# Mutations at the interface of a minibinder with a KfrA domain protein

The binder covered a largely helical surface of a KfrA N-terminal DNA-binding domain-containing protein from Myxococcota, where methionines, aromatic rings and other nonpolar side chains lay beside several basic residues.

Target sequence: MNQDPVTLVAALRNVIEDTGRDFSSMPFFVRPMVRGGFAKRTGQSLEDWQRLASALLSEVKPDTGPAPVRERHPRLREQLEQLAENYRTAPERASKGMGALAGTLQRVQENSRRREEAVRALISWLG

Starting 68-residue minibinder: MSDHERRMAMAKKDLIHDVVLAEAFGDNDSEDGRAKIESLKKRLIRKYMKKYGLTAQEDYDELLRLVS

Computed backbone of the complex, before any changes:
Amino acid sequence: MNQDPVTLVAALRNVIEDTGRDFSSMPFFVRPMVRGGFAKRTGQSLEDWQRLASALLSEVKPDTGPAPVRERHPRLREQLEQLAENYRTAPERASKGMGALAGTLQRVQENSRRREEAVRALISWLG
Amino acid sequence: MSDHERRMAMAKKDLIHDVVLAEAFGDNDSEDGRAKIESLKKRLIRKYMKKYGLTAQEDYDELLRLVS
């Protein structure tokens, strides 16, 4: 509950960077499709998320309260809700029509759950 | 494990990785997006068959069944 806002924003940056690594792990011709789907579901591109996370990290100090962050970024809660929902629903999409792909699917499920949790912790702090 | 079995296992691992992530993050809610994902699966199969020296139609069919 009283997590340091610097730690929370750093976790957001890590989540975005991890997603970028997932996309880069795939062949180049797959990347536009996954980047497009991500942008559609979260409301902005991966690059815009990277810029937003960097901006937040440069602004936030351990004693920063959530009100100045809400004022500077008035749509931030809405944006984070869309991002969290993307990670909450990713395992469901991955499991459609996929039979016994247990290992990779399980890793996507666990990673998406952790990413959602990190984003929702920041939402909780933000108010 | 035969050499062919080893190469097929490597192709399956690479193919599963890409398809699971494409399904997780691609636009599979729209008809156009689902069609693109199905087209990408076939392209990925050909890529990994080439990468691991798999040439038989039976290999292609097995990989397609795996991700269908």
């Amino acid at each position: 509950m009283n997590q340091d806002p610097v730690t929370l924003v750093a976790a957001l940056r890590n989540v975005i960077e991890d997603t970028g690594r997932d996309f880069s792990s795939m062949p180049f011709f797959v990347r536009p499709m996954v980047r497009g789907g991500f942008a559609k579901r979260t409301g902005q591109s991966l690059e815009d998320w990277q810029r937003l996370a960097s901006a937040l990290l440069s602004e936030v100090k351990p004693d920063t309260g959530p009100a100045p962050v809400r004022e500077r970024h008035p749509r931030l809660r809405e944006q984070l809700e869309q991002l969290a929902e993307n990670y909450r629903t990713a395992p469901e999409r991955a499991s459609k029509g996929m039979g016994a792909l247990a290992g990779t699917l399980q890793r996507v499920q666990e990673n998406s759950r952790r990413r959602e949790e990190a984003v929702r912790a920041l939402i909780s702090w933000l108010g | 494990m035969s050499d062919h079995e080893r190469r097929m296992a490597m192709a399956k691992k690479d193919l599963i990785h890409d398809v699971v992530l494409a399904e997780a993050f691609g636009d599979n809610d729209s008809e156009d997006g689902r069609a693109k994902i199905e087209s990408l699966k076939k392209r990925l199969i050909r890529k990994y068959m080439k990468k691991y020296g798999l040439t038989a139609q039976e290999d292609y069919d097995e990989l397609l069944r795996l991700v269908s």

All structures and effects on binding were computed with a model, not measured. Each step was compared with the working design, the best found up to that point, and its mutations were carried forward only where stated.

## Step 1: F25→Y

F25→Y, in the binder's first helix, was predicted to be tolerated, with no clear change in binding. Phenylalanine rested against target F23, V34 and Y87. Tyrosine kept these partners, reached target A90 and hydrogen-bonded to R115. The cost of removing water from its hydroxyl may have offset the new bond.

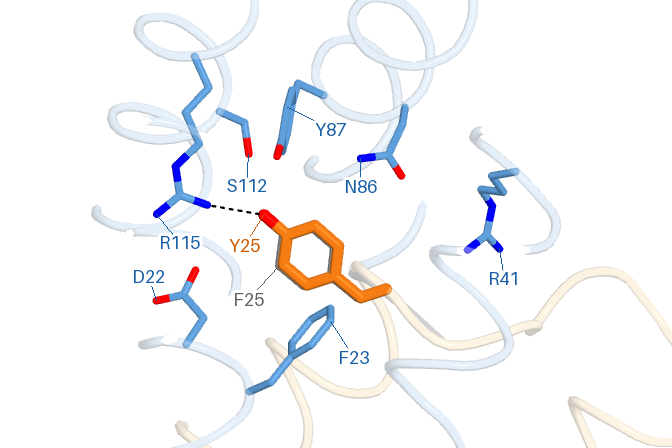
F25→Y, with the old side chain in gray, the new one in orange and target residues, including F23, Y87 and R115, in blue. Here and below, any dashes link polar atoms that lie close in one sampled model; the description keeps to bonds found in a majority of the models.

## Step 2: F25→Y + S68→N

Combining F25→Y + S68→N left predicted binding about the same. The tyrosine again bonded to target R115. At the binder's C-terminus, serine had only grazed target G97 and asparagine found no lasting partner, suggesting that little was at stake there.

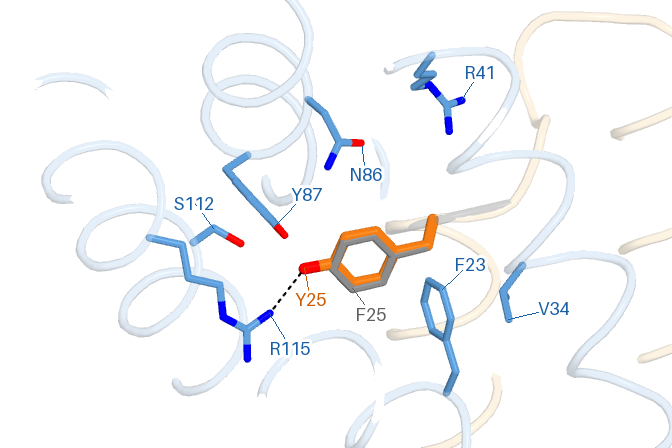
F25→Y among target F23, V34, Y87 and R115.

## Step 3: L40→N + K47→H

The second-helix pair L40→N + K47→H was predicted to be advantageous and entered the working design. Leucine had touched target F29, V30 and M33, whereas the polar asparagine met only M33. Histidine, like lysine, lay against target P27 and F29, where a flat ring could plausibly fit well.

Elsewhere, binder D27 gained packing with target K40, while binder H17 lost its hydrogen bond to target S25 and binder D18 left target P27. These contacts did not clearly explain the gain, and neither mutation was tested alone.

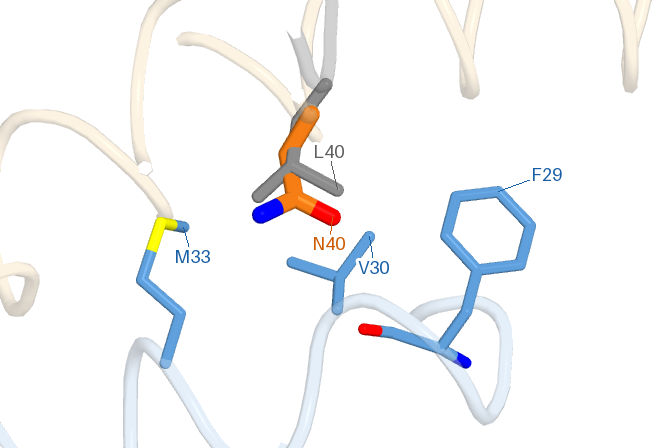
L40→N beside target F29, V30 and M33.

## Step 4: L21→V + N28→W

With L21→V + N28→W, the design was predicted to bind more weakly. In the first helix, valine kept leucine's contact with target M26 but exchanged D22 for F23. In the following loop, tryptophan retained target R93 and added G97. Binder F25 lost a backbone hydrogen bond to target F38, so either the β-branched valine or the bulky indole may have disturbed the end of the helix.

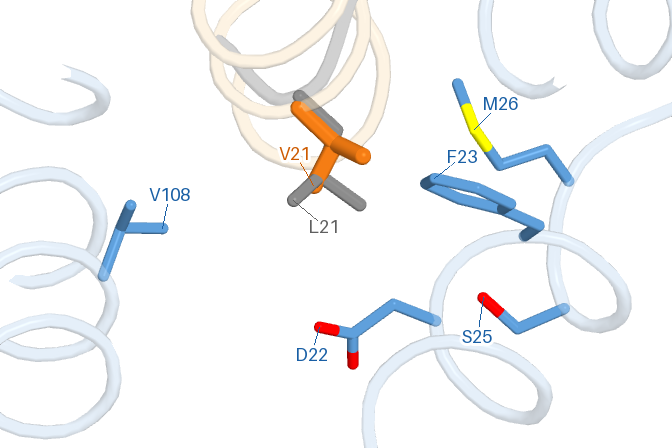
L21→V near target D22, F23 and M26.

## Step 5: V20→Q

V20→Q, in the first helix, was predicted to be helpful and was carried forward. Valine had contacted target M98, T104 and V108. Glutamine lay along M98, L105 and V108 and hydrogen-bonded to T104. Its longer side chain probably suited this mixed patch, offering methylene groups to the nonpolar residues and an amide to the threonine.

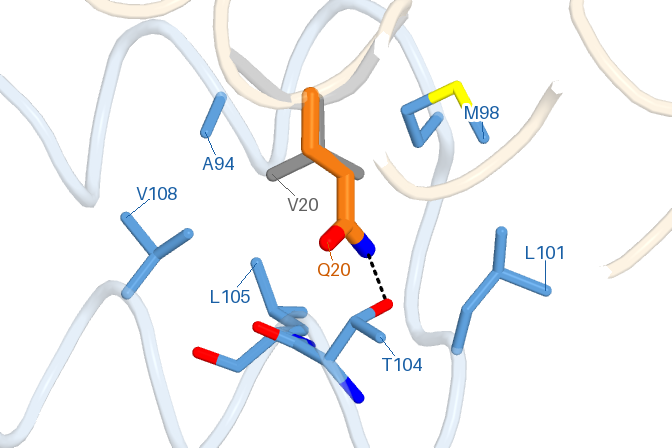
V20→Q with target M98, T104, L105 and V108.

## Step 6: K13→E + N28→S

By the model, K13→E + N28→S was harmless but brought no gain. Binder position 13, in the first helix, had no persistent target contact with either charge. In the loop, serine replaced glancing contacts with target R41 and R93 by a hydrogen bond to R41, perhaps worth little in competition with water.

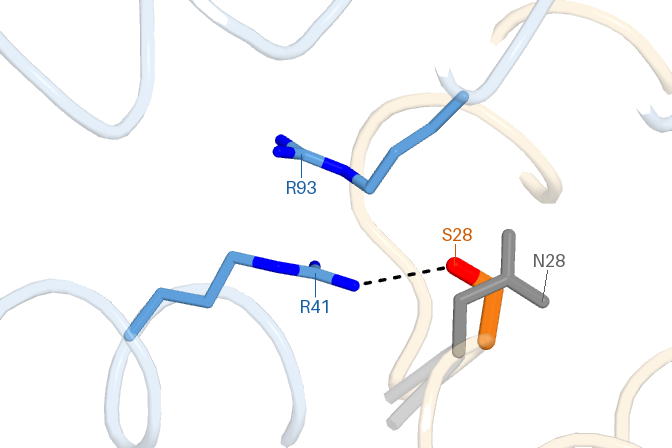
N28→S near target R41 and R93.

## Step 7: K12→A

K12→A, in the first helix, was predicted to be severely damaging. Neither side chain steadily touched the target, yet the binder shifted position. Binder I16 and V19 lost target L101 and M98, respectively, binder D18 moved from target M26 to P27 and V30, and binder A22 met target M33. The lysine may have supported the binder's fold or charge balance, but its direct contacts offered no explanation.

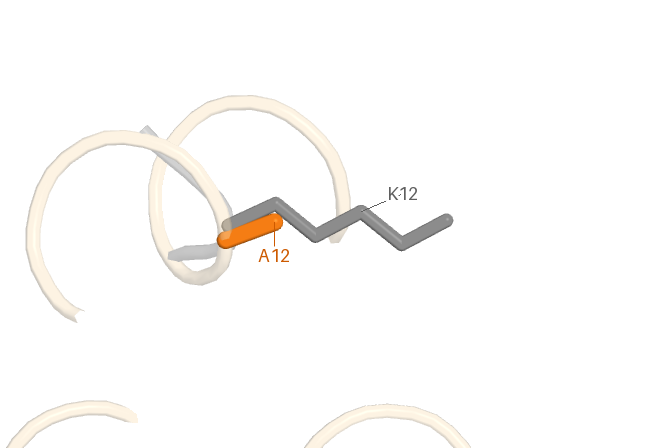
K12→A, with the old binder overlaid on the new pose and no target residue close enough to draw.

## Step 8: K12→A + H17→Y

The K12→A + H17→Y variant was far less likely to bind, by the model. Histidine in the first helix had brushed target S25, whereas tyrosine met L101 in a displaced pose. Binder position 12 still had no steady partner, and the losses of step 7 recurred. Because K12→A alone produced those losses, it was the likely cause.

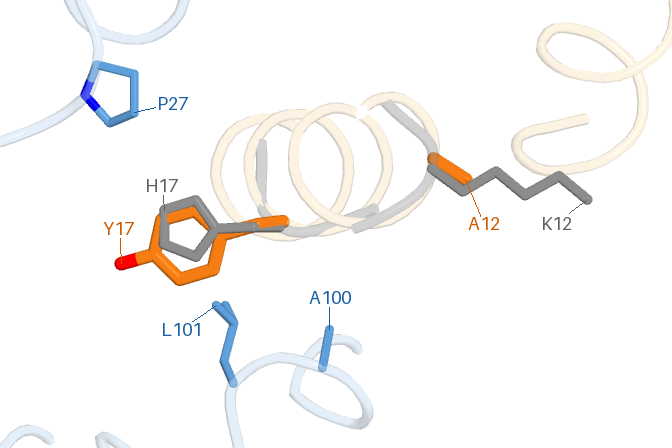
K12→A + H17→Y with target P27, A100 and L101, the old binder overlaid on the new pose.

## Step 9: H17→Y + F25→Y

H17→Y + F25→Y was predicted to be neutral. In place of histidine's faint contact with target S25, binder Y17 hydrogen-bonded to target D22 and R107 and leaned on R107 and V108. Binder Y25 again added target A90 and R115. A more extensive network thus did not ensure tighter predicted binding.

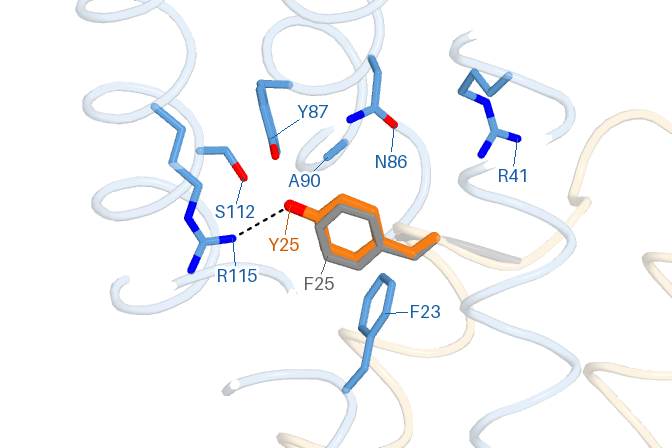
F25→Y beside target F23, Y87, A90 and R115.

## Step 10: F25→Y + D29→Q

Predicted binding was essentially unchanged by F25→Y + D29→Q. Tyrosine made its usual additions, while glutamine in the binder's loop gave up the aspartate's salt bridge to target R41. That bridge appeared dispensable, at least alongside the tyrosine.

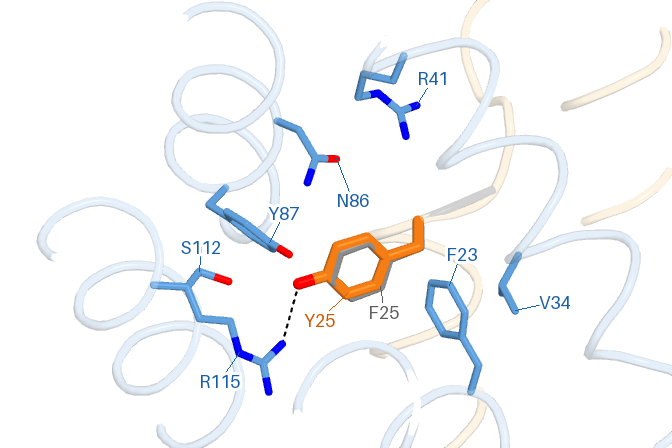
F25→Y with target V34, R41, Y87 and R115.

## Step 11: E23→R + F25→W

The first-helix mutations E23→R + F25→W were predicted to be harmful. Glutamate had rested on target G97, whereas arginine reached A94 and M98 and bonded to the K96 backbone. Tryptophan added packing against target F38 and N86. However, binder A24 lost target A90, and binder D29 lost its salt bridge, suggesting that the larger ring displaced its neighbors.

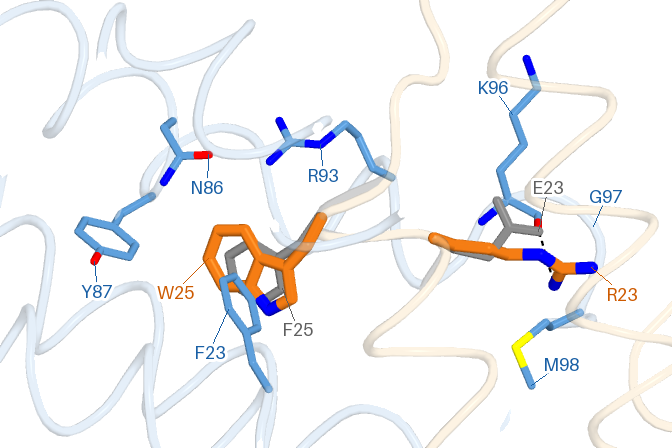
E23→R + F25→W among target F23, N86, Y87, K96 and M98.

## Step 12: A22→P + N28→H

A22→P + N28→H gave a design predicted to bind much more weakly. Proline pressed against target M26, V30, M33 and V34, a patch that alanine had only skimmed, and histidine settled against R93. The hydrogen bond from binder Q20 disappeared, as did the D29 salt bridge and the contact of binder K36 with target M33. Proline lacks a backbone amide hydrogen and may have distorted the first helix, although its effect was not isolated.

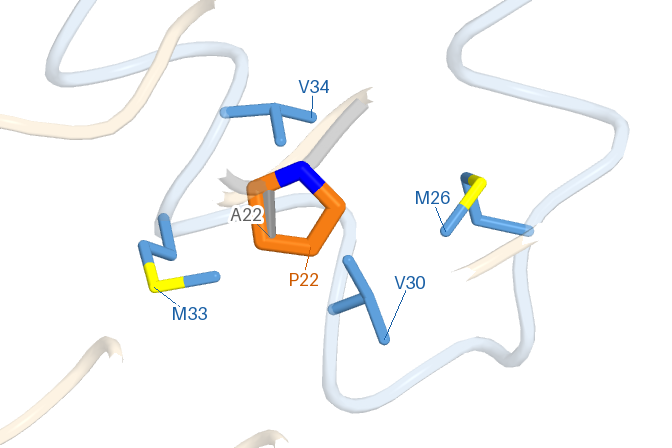
A22→P facing target M26, V30, M33 and V34.

## Step 13: Q20→V + V67→I

Q20→V + V67→I was predicted to be damaging. Restoring valine removed the hydrogen bond to target T104 and the packing with M98 and L105. In the third helix, isoleucine preserved the existing contact with target M98. Together with step 5, this pointed to the loss of glutamine as the probable cause.

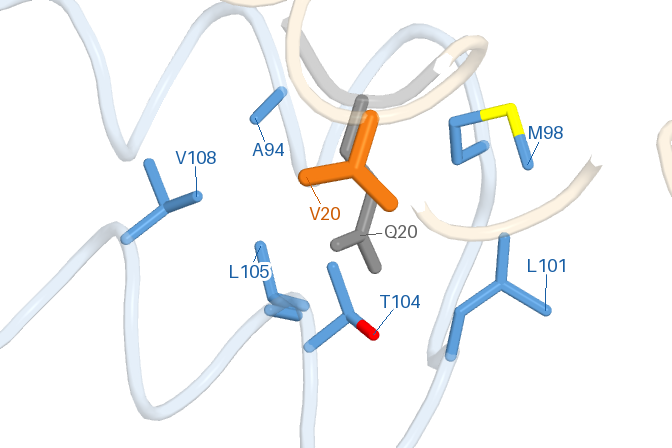
Q20→V beside target M98, T104, L105 and V108.

## Step 14: L21→S + L66→I

The model rated L21→S + L66→I less likely to bind. Serine retained target M26 but not D22, and isoleucine in the third helix lost a marginal contact with target M98. Binder F25 also parted from target Y87, and the salt bridge from binder D29 broke. As in step 4, replacing binder L21 coincided with changes at F25, so the leucine may have helped to seat that residue.

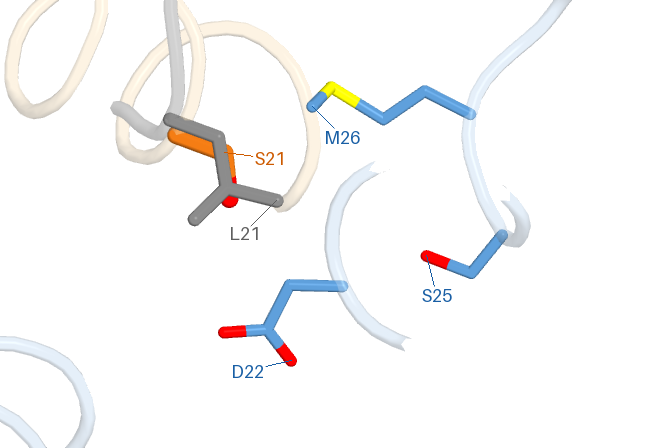
L21→S near target D22, S25 and M26.

## Step 15: K41→F + Y48→H

In the second helix, K41→F + Y48→H was predicted to be harmful. Phenylalanine lost lysine's slight contact with target G97, and histidine, like tyrosine, scarcely reached P27. Binder I16, D18 and K36 lost target L101, M26 and M33, respectively. The effect was probably indirect, perhaps arising from altered packing between the binder's helices.

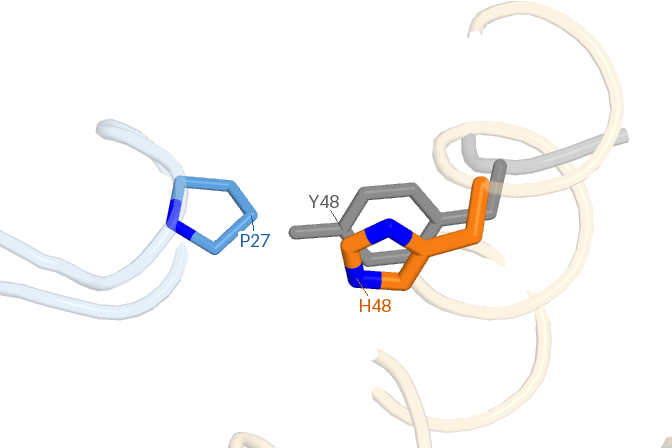
Y48→H near target P27.

## Step 16: F25→M + V67→P

Much weaker binding was predicted for F25→M + V67→P. Methionine kept target V34 but lost the aromatic partners F23 and Y87 and the backbone bond to F38. Proline, at the end of the third helix, no longer contacted target M98. Losing the ring was a plausible cause, but could not be separated from the effect of proline.

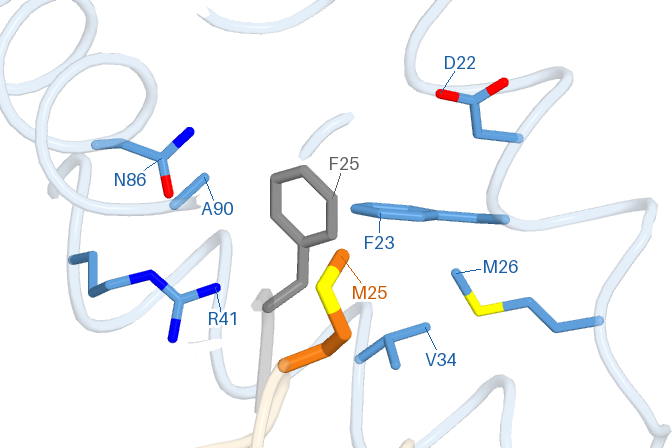
F25→M among target F23, M26, V34 and R41.

## Step 17: F25→W + R43→V

F25→W + R43→V was predicted to be damaging. Valine in the second helix maintained arginine's contact with target F29. Tryptophan spread onto target F38, N86 and A90, while binder A24 and D29 suffered the same losses as in step 11. The repetition suggested that the indole was too large, although it was never tested alone.

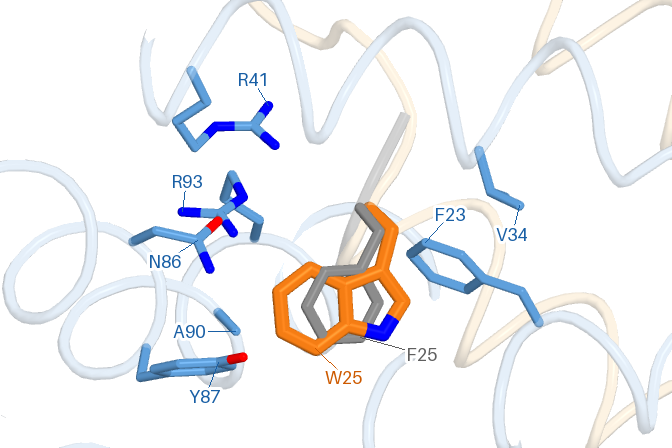
F25→W with target F23, V34, N86, Y87 and A90.

## The resulting design

The best design overall came from step 5. It carried V20→Q + L40→N + K47→H, had a confidently modelled interface and was predicted to bind more tightly than the start.

Final sequence: MSDHERRMAMAKKDLIHDVQLAEAFGDNDSEDGRAKIESNKKRLIRHYMKKYGLTAQEDYDELLRLVS

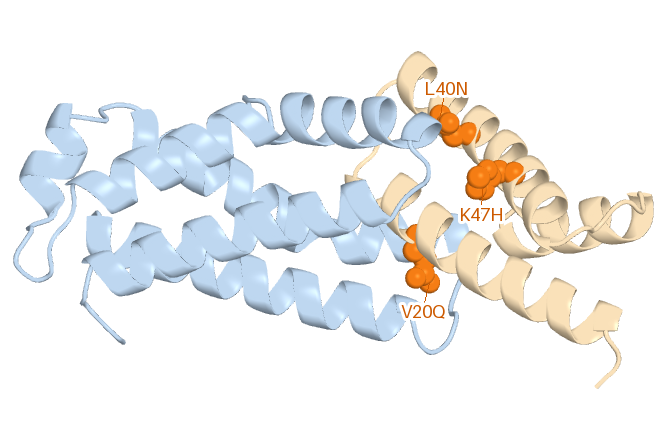
The final complex, with the target in pale blue, the binder in pale orange and side chains that differ from the start as orange spheres.

## What the predictions favor against this target

The binder's first helix carried much of the interface. The predictions favor glutamine at position 20, able to lie along target M98, L105 and V108 while bonding to T104. They also favor phenylalanine or tyrosine at 25, against target F23, V34 and Y87. Paired mutations suggest keeping leucine at 21 and alanine at 22.

The second helix covered target P27, F29, V30 and M33, partly through the nonpolar binder residues I37 and L44, which were never varied. Here the predictions favor asparagine at 40 together with histidine at 47.

Binder K12 is best retained despite its lack of steady target contact, and the same may hold for K41 and Y48. On the evidence of paired mutations, the predictions also argue against proline at 22 or 67 and against tryptophan or methionine at 25. Added contacts often brought no predicted benefit, particularly when existing ones were lost nearby.